Antibody mutations against UPF0235 protein VDG1235_2232

The target is UPF0235 protein VDG1235_2232, from Verrucomicrobiota: MPSSPTSQHILSVKVLPNASRSEIAGWLEDGSLKIRIQSPPQDGKANKALIAFLAKETGVSKNQISIARGETSRQKLIAFERLSSSQWQRLPRP

The starting antibody Fv, with heavy chain (HC) and light chain (LC) each numbered sequentially: VH: EVQLQQSGPELVKPGASVKMSCKASGYQSFIIDIHWVKQKPGQGLEWIGYIRLYFGTAKYNEKFKGKATLTSDKSSSTAYMELSSLASEDSAVYYCARDFLDFAIDYWGQGTLVTVSA VL: NIMMTQSPSSLAVSAGEKVTMSCKSSQSLYNENFGDDDPAWYQQKPGQSPKLLIYWASNRFSGVPDRFTGSGSGTDFTLTISSVQAEDLAVYYCHQFLKGHTFGGGTKLEIK

The two are predicted to dock like this:
């Protein structure tokens, strides 16, 4: 989980399933990134879609992304392994 | 690799104020909270508050409202705590510590010793 | 405000013995947003800053020896050291962060 100090980043996410398209919808005041996911609300499907979406947005492979906390919750902590500075910076800044 | 470097010890007189710093480094975290914790000699840990470094928003333990003020400078990744109206009971080591948004406090600075002496 | 009560306040054991210490909260520490419990355990050796041992009740932080085990749920939490070593001399604190932040009063562990 936390981790290699050089390669791991943690992202707090609030997931909204059943969206018409997957997109980043901005930062919440609690420090979570709000993400709409084009997927049914069943946790397994939304989780896979979320990981795929984040992999595309950052340019990393799916096996570098895991759900560290909140696997069955809309509120999640997402862990990224072996993330370069440029990949991390592809996400919007607060 | 993550480091929290705190400012040096302070020797101050009663009634004065002191402002200490906590610089976060080790590749920028996306969102971090910097917590402040007081520890008097031989005593336990007392939570003061936190500041969300890049948002500048702070939350306080009610006991420290009016005593502590938390600010940040996101361009330098530095959090600050100012203690006002210092008295002998404020003599303590003050730690800053990092939290990844409800994860847990995982890294602690080395502490800043504040000594209030007449 | 959530109170955290640690017991015992101190204990002394011989190297190799098993140690169990308790942390009890005045309210449940179950975090409905994440579906697990919030408390953490810290070790503070003499003259040093605290270090994270256990997070979310039972997860061992990176680099922490496997002789340290966190357990419990709800309001009752336990830190166990299966075979105490000399370097484990420290004060151990539990910490809740569900509503505000509260540290327990600490359990001082001495070896001998």
């Amino acid at each position: 989980m936390p981790s290699s100090p050089t390669s791991q980043h943690i992202l707090s996410v609030k997931v909204l399933p059943n969206a018409s398209r997957s997109e980043i919808a901005g930062w919440l005041e609690d420090g979570s990134l709000k993400i709409r996911i084009q997927s049914p609300p069943q946790d397994g499907k939304a989780n896979k879609a979320l990981i795929a979406f984040l992999a595309k947005e950052t340019g990393v492979s799916k096996n570098q992304i895991s759900i560290a906390r909140g696997e069955t919750s809309r509120q999640k902590l997402i862990a990224f392994e072996r993330l370069s500075s440029s990949q991390w910076q592809r996400l919007p800044r607060p | 690799e993550v480091q929290l470097q705190q400012s040096g010890p302070e020797l101050v007189k009663p009634g004065a104020s002191v402002k200490m710093s906590c610089k976060a480094s080790g590749y920028q975290s996306f969102i971090i909270d910097i917590h402040w914790v007081k520890q008097k000699p031989g005593q336990g840990l007392e939570w003061i508050g936190y500041i969300r470094l890049y948002f500048g928003t702070a939350k306080y333990n009610e006991k420290f409202k009016g005593k502590a003020t938390l600010t940040s400078d996101k361009s330098s990744s530095t959090a600050y705590m100012e203690l006002s109206s210092l008295a002998s009971e404020d003599s303590a080591v003050y730690y800053c510590a990092r939290d990844f948004l409800d994860f847990a406090i995982d890294y602690w600075g080395q502490g800043t010793l504040v000594t209030v002496s007449a | 405000n959530i109170m955290m009560t640690q017991s015992p306040s101190s204990l002394a054991v011989s190297a190799g013995e098993k140690v169990t210490m308790s942390c009890k909260s005045s309210q449940s520490l179950y975090n409905e947003n994440f579906g697990d419990d919030d408390p953490a355990w810290y070790q503070q050796k003499p003259g040093q800053s605290p270090k994270l041992l256990i997070y979310w009740a039972s997860n061992r932080f990176s680099g922490v020896p496997d002789r340290f085990t966190g357990s419990g749920s709800g309001t009752d939490f336990t830190l166990t050291i299966s075979s105490v070593q000399a370097e484990d001399l420290a004060v151990y604190y539990c910490h809740q962060f569900l509503k505000g932040h509260t540290f327990g009063g600490g359990t001082k562990l001495e070896i001998k």

Every structure and outcome here comes from prediction, and no affinity has been measured.

1. Consider LC N33H/D36H. Does it raise, lower or preserve predicted binding? It lowers it. In the starting template, CDR-L1 holds the target through LC Asn33, which has a backbone hydrogen bond with Ser73 and touches Gln75, and LC Asp36, which forms a salt bridge with Arg69. The mutant cannot be placed reliably. Losing the negative charge is a plausible cause, though this pair cannot separate the two mutations.

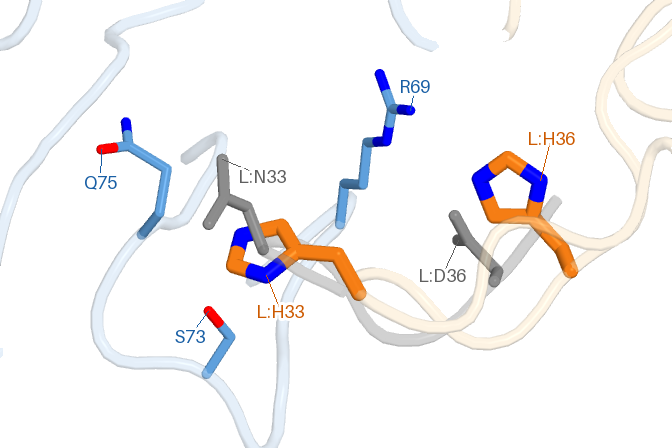
LC N33H/D36H with target Arg69, Ser73 and Gln75, showing old side chains in gray, new ones in orange and target residues in blue. Each close-up shows one of several predicted models, with close polar atoms joined by dashes; the description keeps to bonds found in a majority of the models.

2. How is HC D102Y predicted to bind compared with the template? More tightly. In CDR-H3, Asp102 offers only a backbone hydrogen bond with target Arg69. Tyrosine keeps it, adds a hydrogen bond to the backbone of target Asp30 and rests against target Leu77. A long aromatic side chain with a polar tip seems to suit this mixed surface. This design becomes the template.

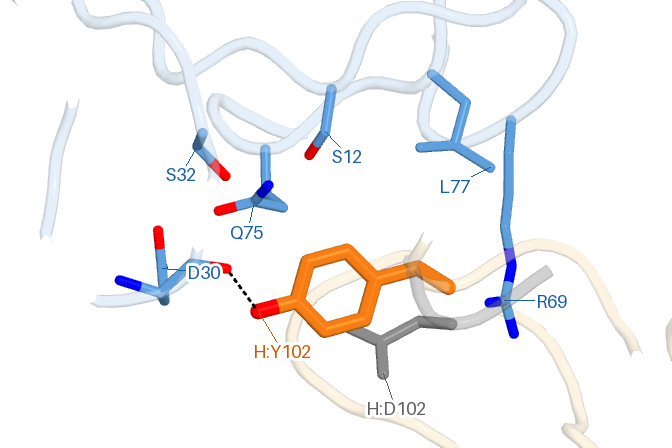
HC D102Y with target Ser12, Asp30, Arg69, Leu77 and their neighbors.

3. Would swapping in HC F30D be an upgrade for predicted binding? No, more of a wash. Phe30, in CDR-H1, lies against target Trp27, Trp88, Leu91, Arg93 and Pro94. Aspartate trades that packing for a salt bridge with Arg93, while HC Tyr54 picks up target Pro94. The gains and losses apparently cancel, and the template stands.

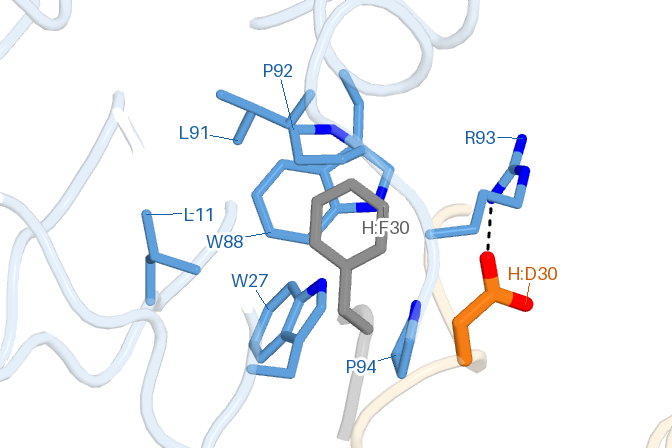
HC F30D with target Trp27, Trp88, Leu91, Arg93, Pro94 and nearby residues.

4. Consider LC D36H on its own. Does predicted binding rise, fall or hold? It falls sharply, and no dependable complex emerges. Histidine is bulkier than aspartate and mostly uncharged, so it cannot reproduce the salt bridge with target Arg69. This mutation alone could account for the loss in design 1, although the template has since changed.

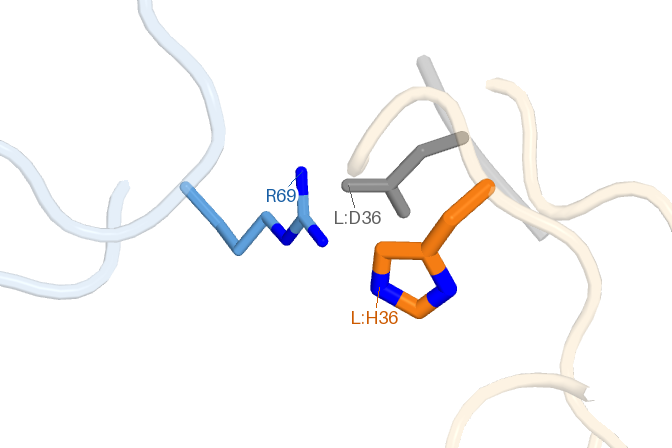
LC D36H with target Arg69.

5. How does the modelled binding of HC Q28P compare with the template's? It is tighter. Gln28, in CDR-H1, has a backbone hydrogen bond with target Trp88, whereas proline makes no lasting contact in this model, and HC Phe30 loses target Arg93. The contacts do not explain the gain, though proline may stiffen the loop in a useful shape. The mutation is carried forward.

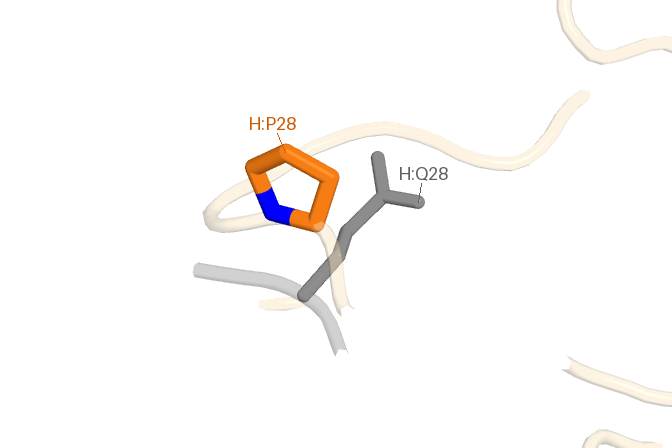
HC Q28P, with no target residue near enough to draw.

6. Suppose someone swapped in HC Y54G. Would that be an upgrade? Yes, a predicted upgrade. The template's Tyr54, in CDR-H2, has no consistent contact with the target, and glycine only grazes target Pro94. Elsewhere, HC Pro28 reaches target Ser85 and HC Phe55 reaches target Gly31. Removing an idle ring may let the neighboring loops settle closer. Gly54 joins the template.

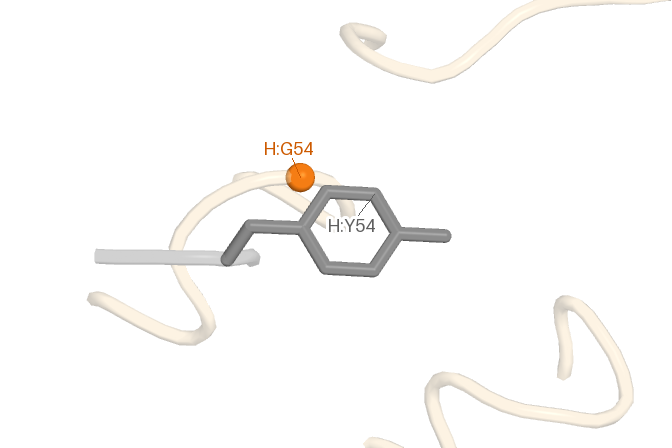
HC Y54G, with no target residue within drawing range.

7. Consider LC D36G. Does it raise, lower or preserve computed affinity? It lowers it. Backbone hydrogen bonds now link LC Gly36 and LC Asp37 to target Arg69, but the Asp36 salt bridge is gone, as is the bond between HC Tyr102 and that arginine. Since both a larger and a smaller replacement lose ground, the aspartate's charge is probably what matters.

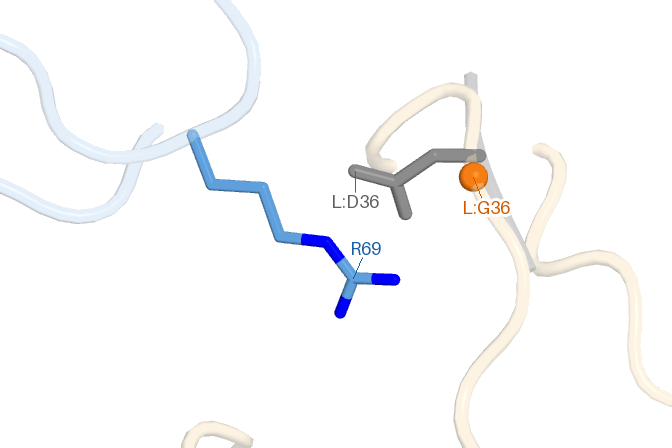
LC D36G with target Arg69.

8. How is HC F100Y with LC N33P expected to bind relative to the template? More weakly. In CDR-H3, Tyr100 keeps phenylalanine's contacts with target His9 and Ile10 and adds a hydrogen bond to the backbone of target Gln8. LC Pro33 retains the backbone bond with target Ser73 and touches Gln75. These richer contacts leave the loss unexplained, and neither mutation can be singled out.

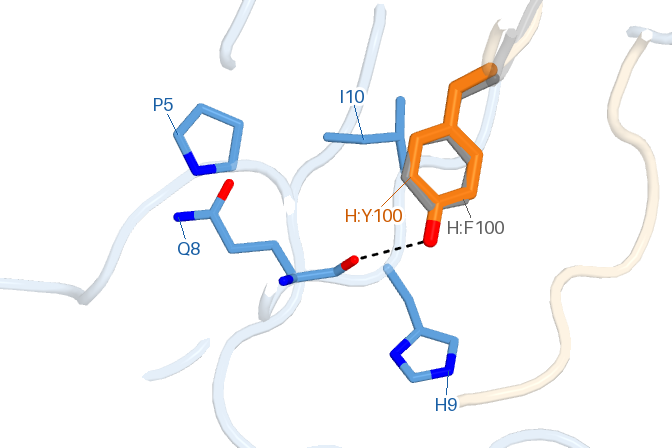
HC F100Y with target Pro5, Gln8, His9 and Ile10.

9. Would LC W56R be an upgrade for predicted binding? No, a large downgrade. Trp56, in CDR-L2, covers Ala68, Arg69 and Leu77 on the target's strands. Arginine bonds to the Ala68 backbone and still meets Arg69, but gives up Leu77 and brings like charges together. HC Phe100 also loses target His9 and Ile10. Lost ring packing and repulsion probably both contribute.

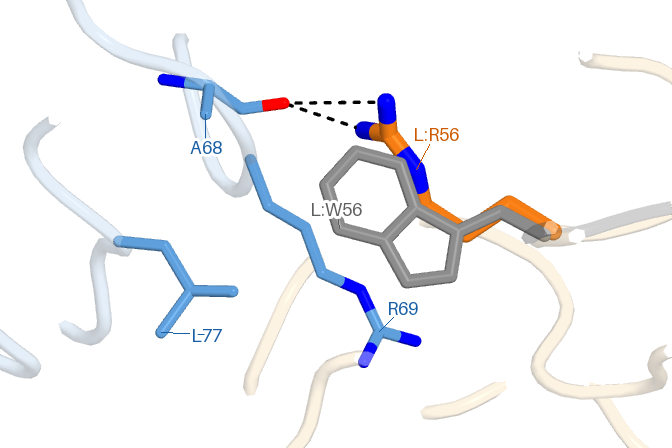
LC W56R with target Ala68, Arg69 and Leu77.

10. Consider HC Y102H with LC D37P. Does predicted binding rise, fall or hold? It falls. HC His102 keeps target Leu77 and the backbone bond with Arg69, but lacks tyrosine's contact with target Ser12 and its bond to the Asp30 backbone. LC Pro37 makes a backbone bond with Arg69, which aspartate only brushed. Histidine's shorter reach may be responsible, but neither mutation is tested alone.

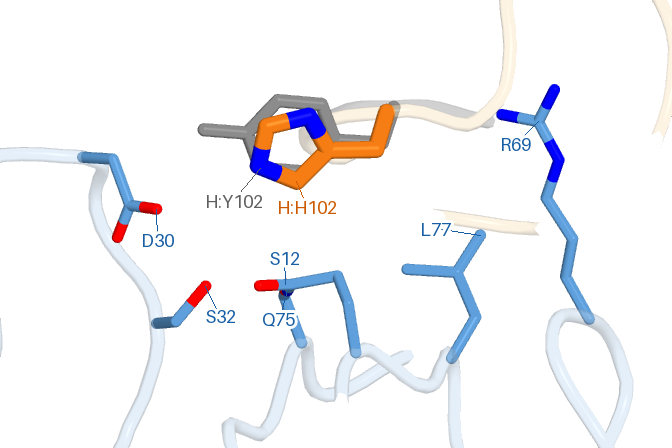
HC Y102H with target Ser12, Asp30, Arg69, Leu77 and surrounding residues.

11. How does LC D37N compare with the template in predicted binding? It binds about as well. Aspartate and asparagine both make only glancing contact with target Arg69, and a new contact between LC Ser62 and target Pro5 brings no clear benefit. Unlike its neighbor LC Asp36, this CDR-L1 residue seems not to need its charge. The template keeps Asp37.

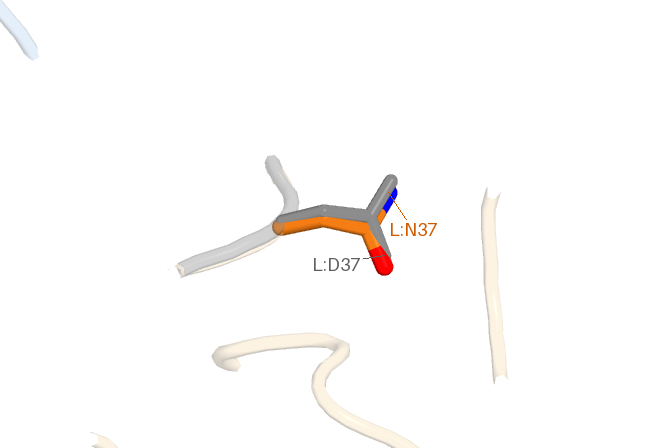
LC D37N, with no target residue close enough to show.

12. Suppose someone swapped in HC P28G with LC D38I. Would that be an upgrade? No, a steep predicted downgrade, with no trustworthy placement on the target. In the template, HC Pro28 lies against target Ser84, Ser85 and Trp88, with a backbone bond to the last, and LC Asp38 forms a salt bridge with target Arg69. Glycine is likely to loosen CDR-H1 and isoleucine removes a charge from CDR-L1, so either or both could be responsible.

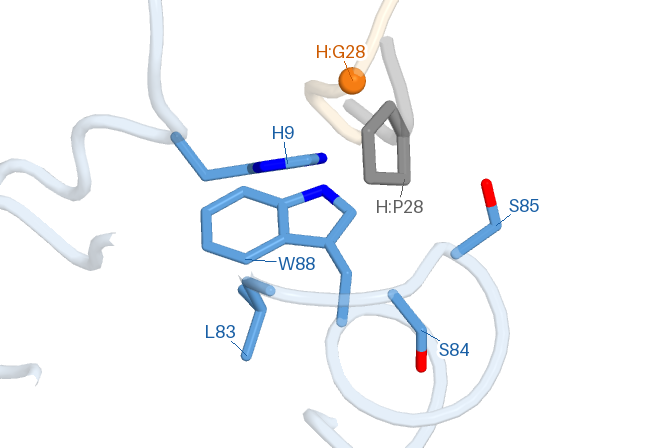
HC P28G with target His9, Leu83, Ser84, Ser85 and Trp88.

13. Consider HC Y107F. Does it raise, lower or preserve modelled binding? It roughly preserves it. Tyr107, at the end of CDR-H3, touches Pro5 in the target's N-terminal loop, and phenylalanine does not maintain that contact. The hydroxyl and this peripheral contact appear to matter little. The template is unchanged.

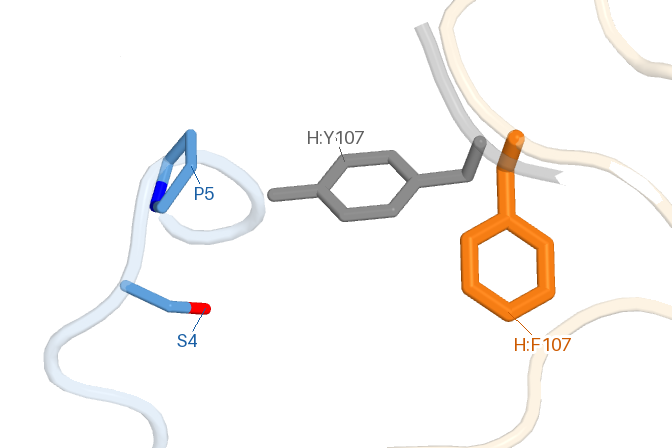
HC Y107F with target Ser4 and Pro5.

14. How is LC W56H predicted to bind compared with the template? More weakly. The smaller ring still lies against target Arg69 but no longer covers Ala68 or Leu77. HC Phe103 picks up Leu77, while HC Pro28 slips off target Ser85 and Trp88. Histidine seems to supply only part of tryptophan's flat surface.

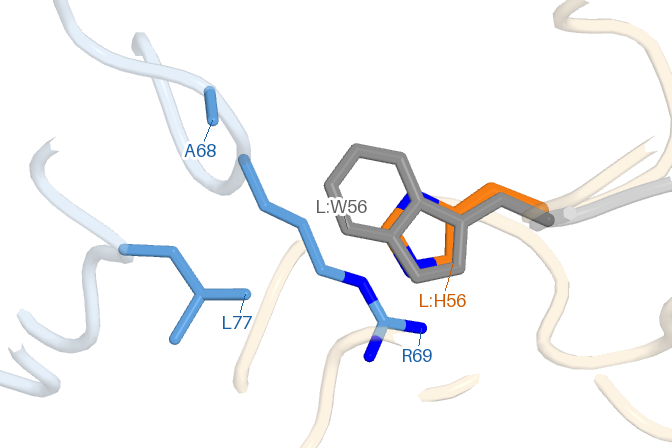
LC W56H with target Ala68, Arg69 and Leu77.

15. Would LC W56Q be an upgrade for computed affinity? No, a large downgrade. Glutamine scarcely reaches target Arg69 and leaves Ala68 and Leu77, and HC Pro28 again loses Ser85 and Trp88 on the target's helix. Because a neutral side chain also does badly, repulsion is unlikely to be the whole story in design 9. Histidine's milder loss suggests that a ring helps.

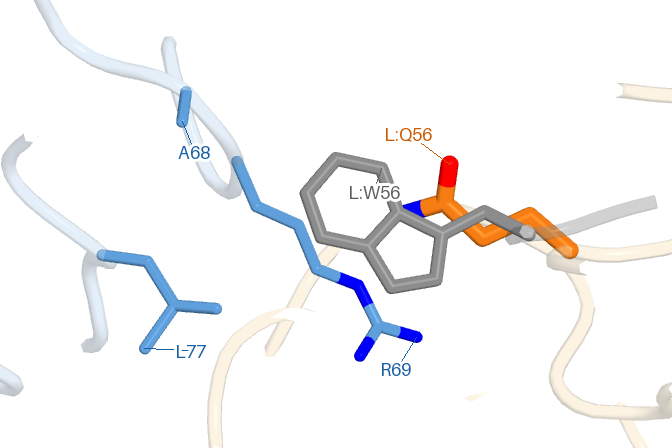
LC W56Q with target Ala68, Arg69 and Leu77.

16. Consider HC F30D/L101P. Does predicted binding rise, fall or hold? It rises. HC Asp30 replaces phenylalanine's packing against target Trp88, Gln89, Arg93 and Pro94 with a hydrogen bond to Trp88 and a salt bridge to Arg93. HC Pro101 gives up leucine's contact with target Gly31 and only skims Ser12 and Leu77, though it may steady CDR-H3. F30D was neutral in design 3, but that template lacked HC Pro28 and Gly54, so the credit cannot simply go to L101P. Both mutations are kept.

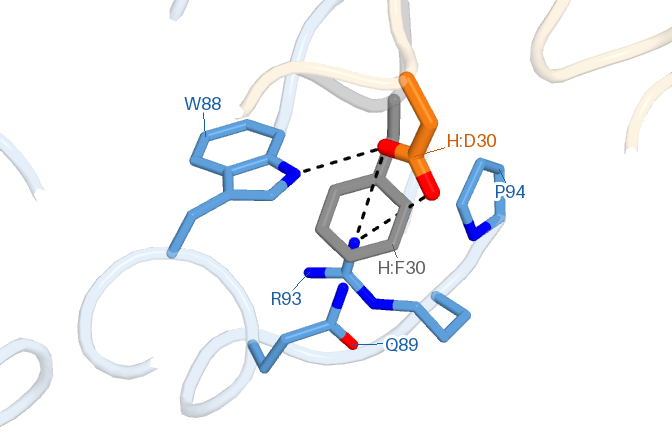
HC F30D with target Trp88, Gln89, Arg93 and Pro94.

17. How is LC W56D/F97D expected to bind relative to the template? Far more weakly, and the model finds no convincing complex. LC Trp56 covers target Ala68, Arg69 and Leu77, while LC Phe97, in CDR-L3, is at the fringe of Arg69. Extra negative charge might seem to suit that arginine, but it costs both rings. The loss fits the other Trp56 replacements, although F97D may contribute.

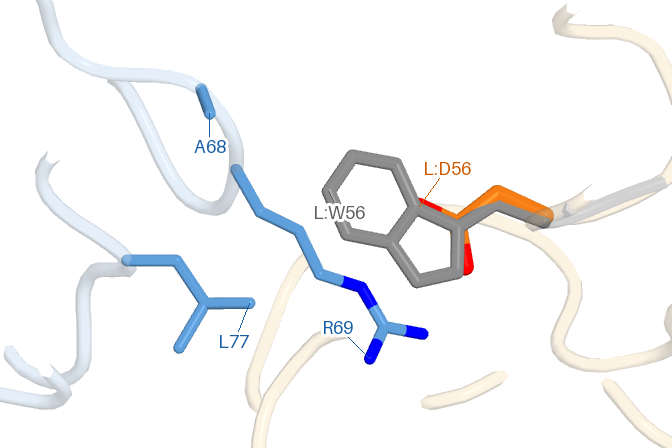
LC W56D, laid onto the template's pose, with target Ala68, Arg69 and Leu77.

The best overall is design 16, which carries HC Q28P/F30D/Y54G/L101P/D102Y and the original LC. Its interface is modelled with confidence, and it is predicted to bind far better than the start.

Its sequence is: VH: EVQLQQSGPELVKPGASVKMSCKASGYPSDIIDIHWVKQKPGQGLEWIGYIRLGFGTAKYNEKFKGKATLTSDKSSSTAYMELSSLASEDSAVYYCARDFPYFAIDYWGQGTLVTVSA VL: NIMMTQSPSSLAVSAGEKVTMSCKSSQSLYNENFGDDDPAWYQQKPGQSPKLLIYWASNRFSGVPDRFTGSGSGTDFTLTISSVQAEDLAVYYCHQFLKGHTFGGGTKLEIK

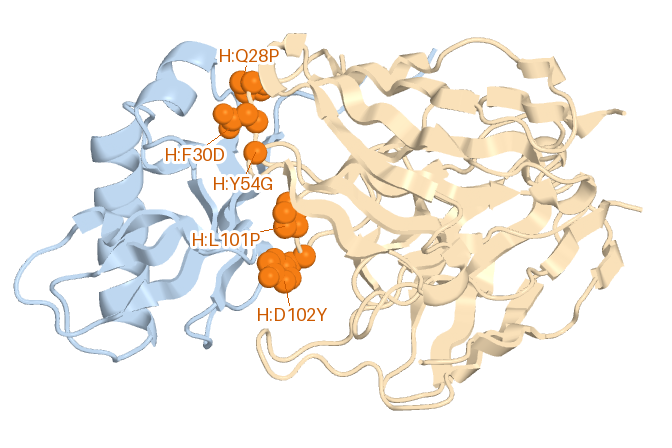
The final complex, with the target in pale blue, the binder in pale orange and side chains that differ from the start as orange spheres.

The predictions favor surrounding target Arg69 with both acidic and aromatic side chains. LC Asp36 supplies a salt bridge, as does LC Asp38, though the latter is never tested alone. LC Trp56 provides a broad ring over target Ala68, Arg69 and Leu77, and HC Tyr102 reaches from Leu77 to the target's Asp30 backbone. LC Phe34 and HC Phe100 add packing on the target's strands, but their individual worth is not established.

Toward target Ser85, Trp88, Arg93 and Pro94, the predictions favor proline at HC 28, glycine over tyrosine at HC 54, and aspartate at HC 30 when paired with proline at HC 101. LC 37 and HC 107 tolerate conservative changes. They argue against removing the charge at LC 36, putting a smaller or charged residue at LC 56, or assuming that an extra hydrogen bond makes a better design.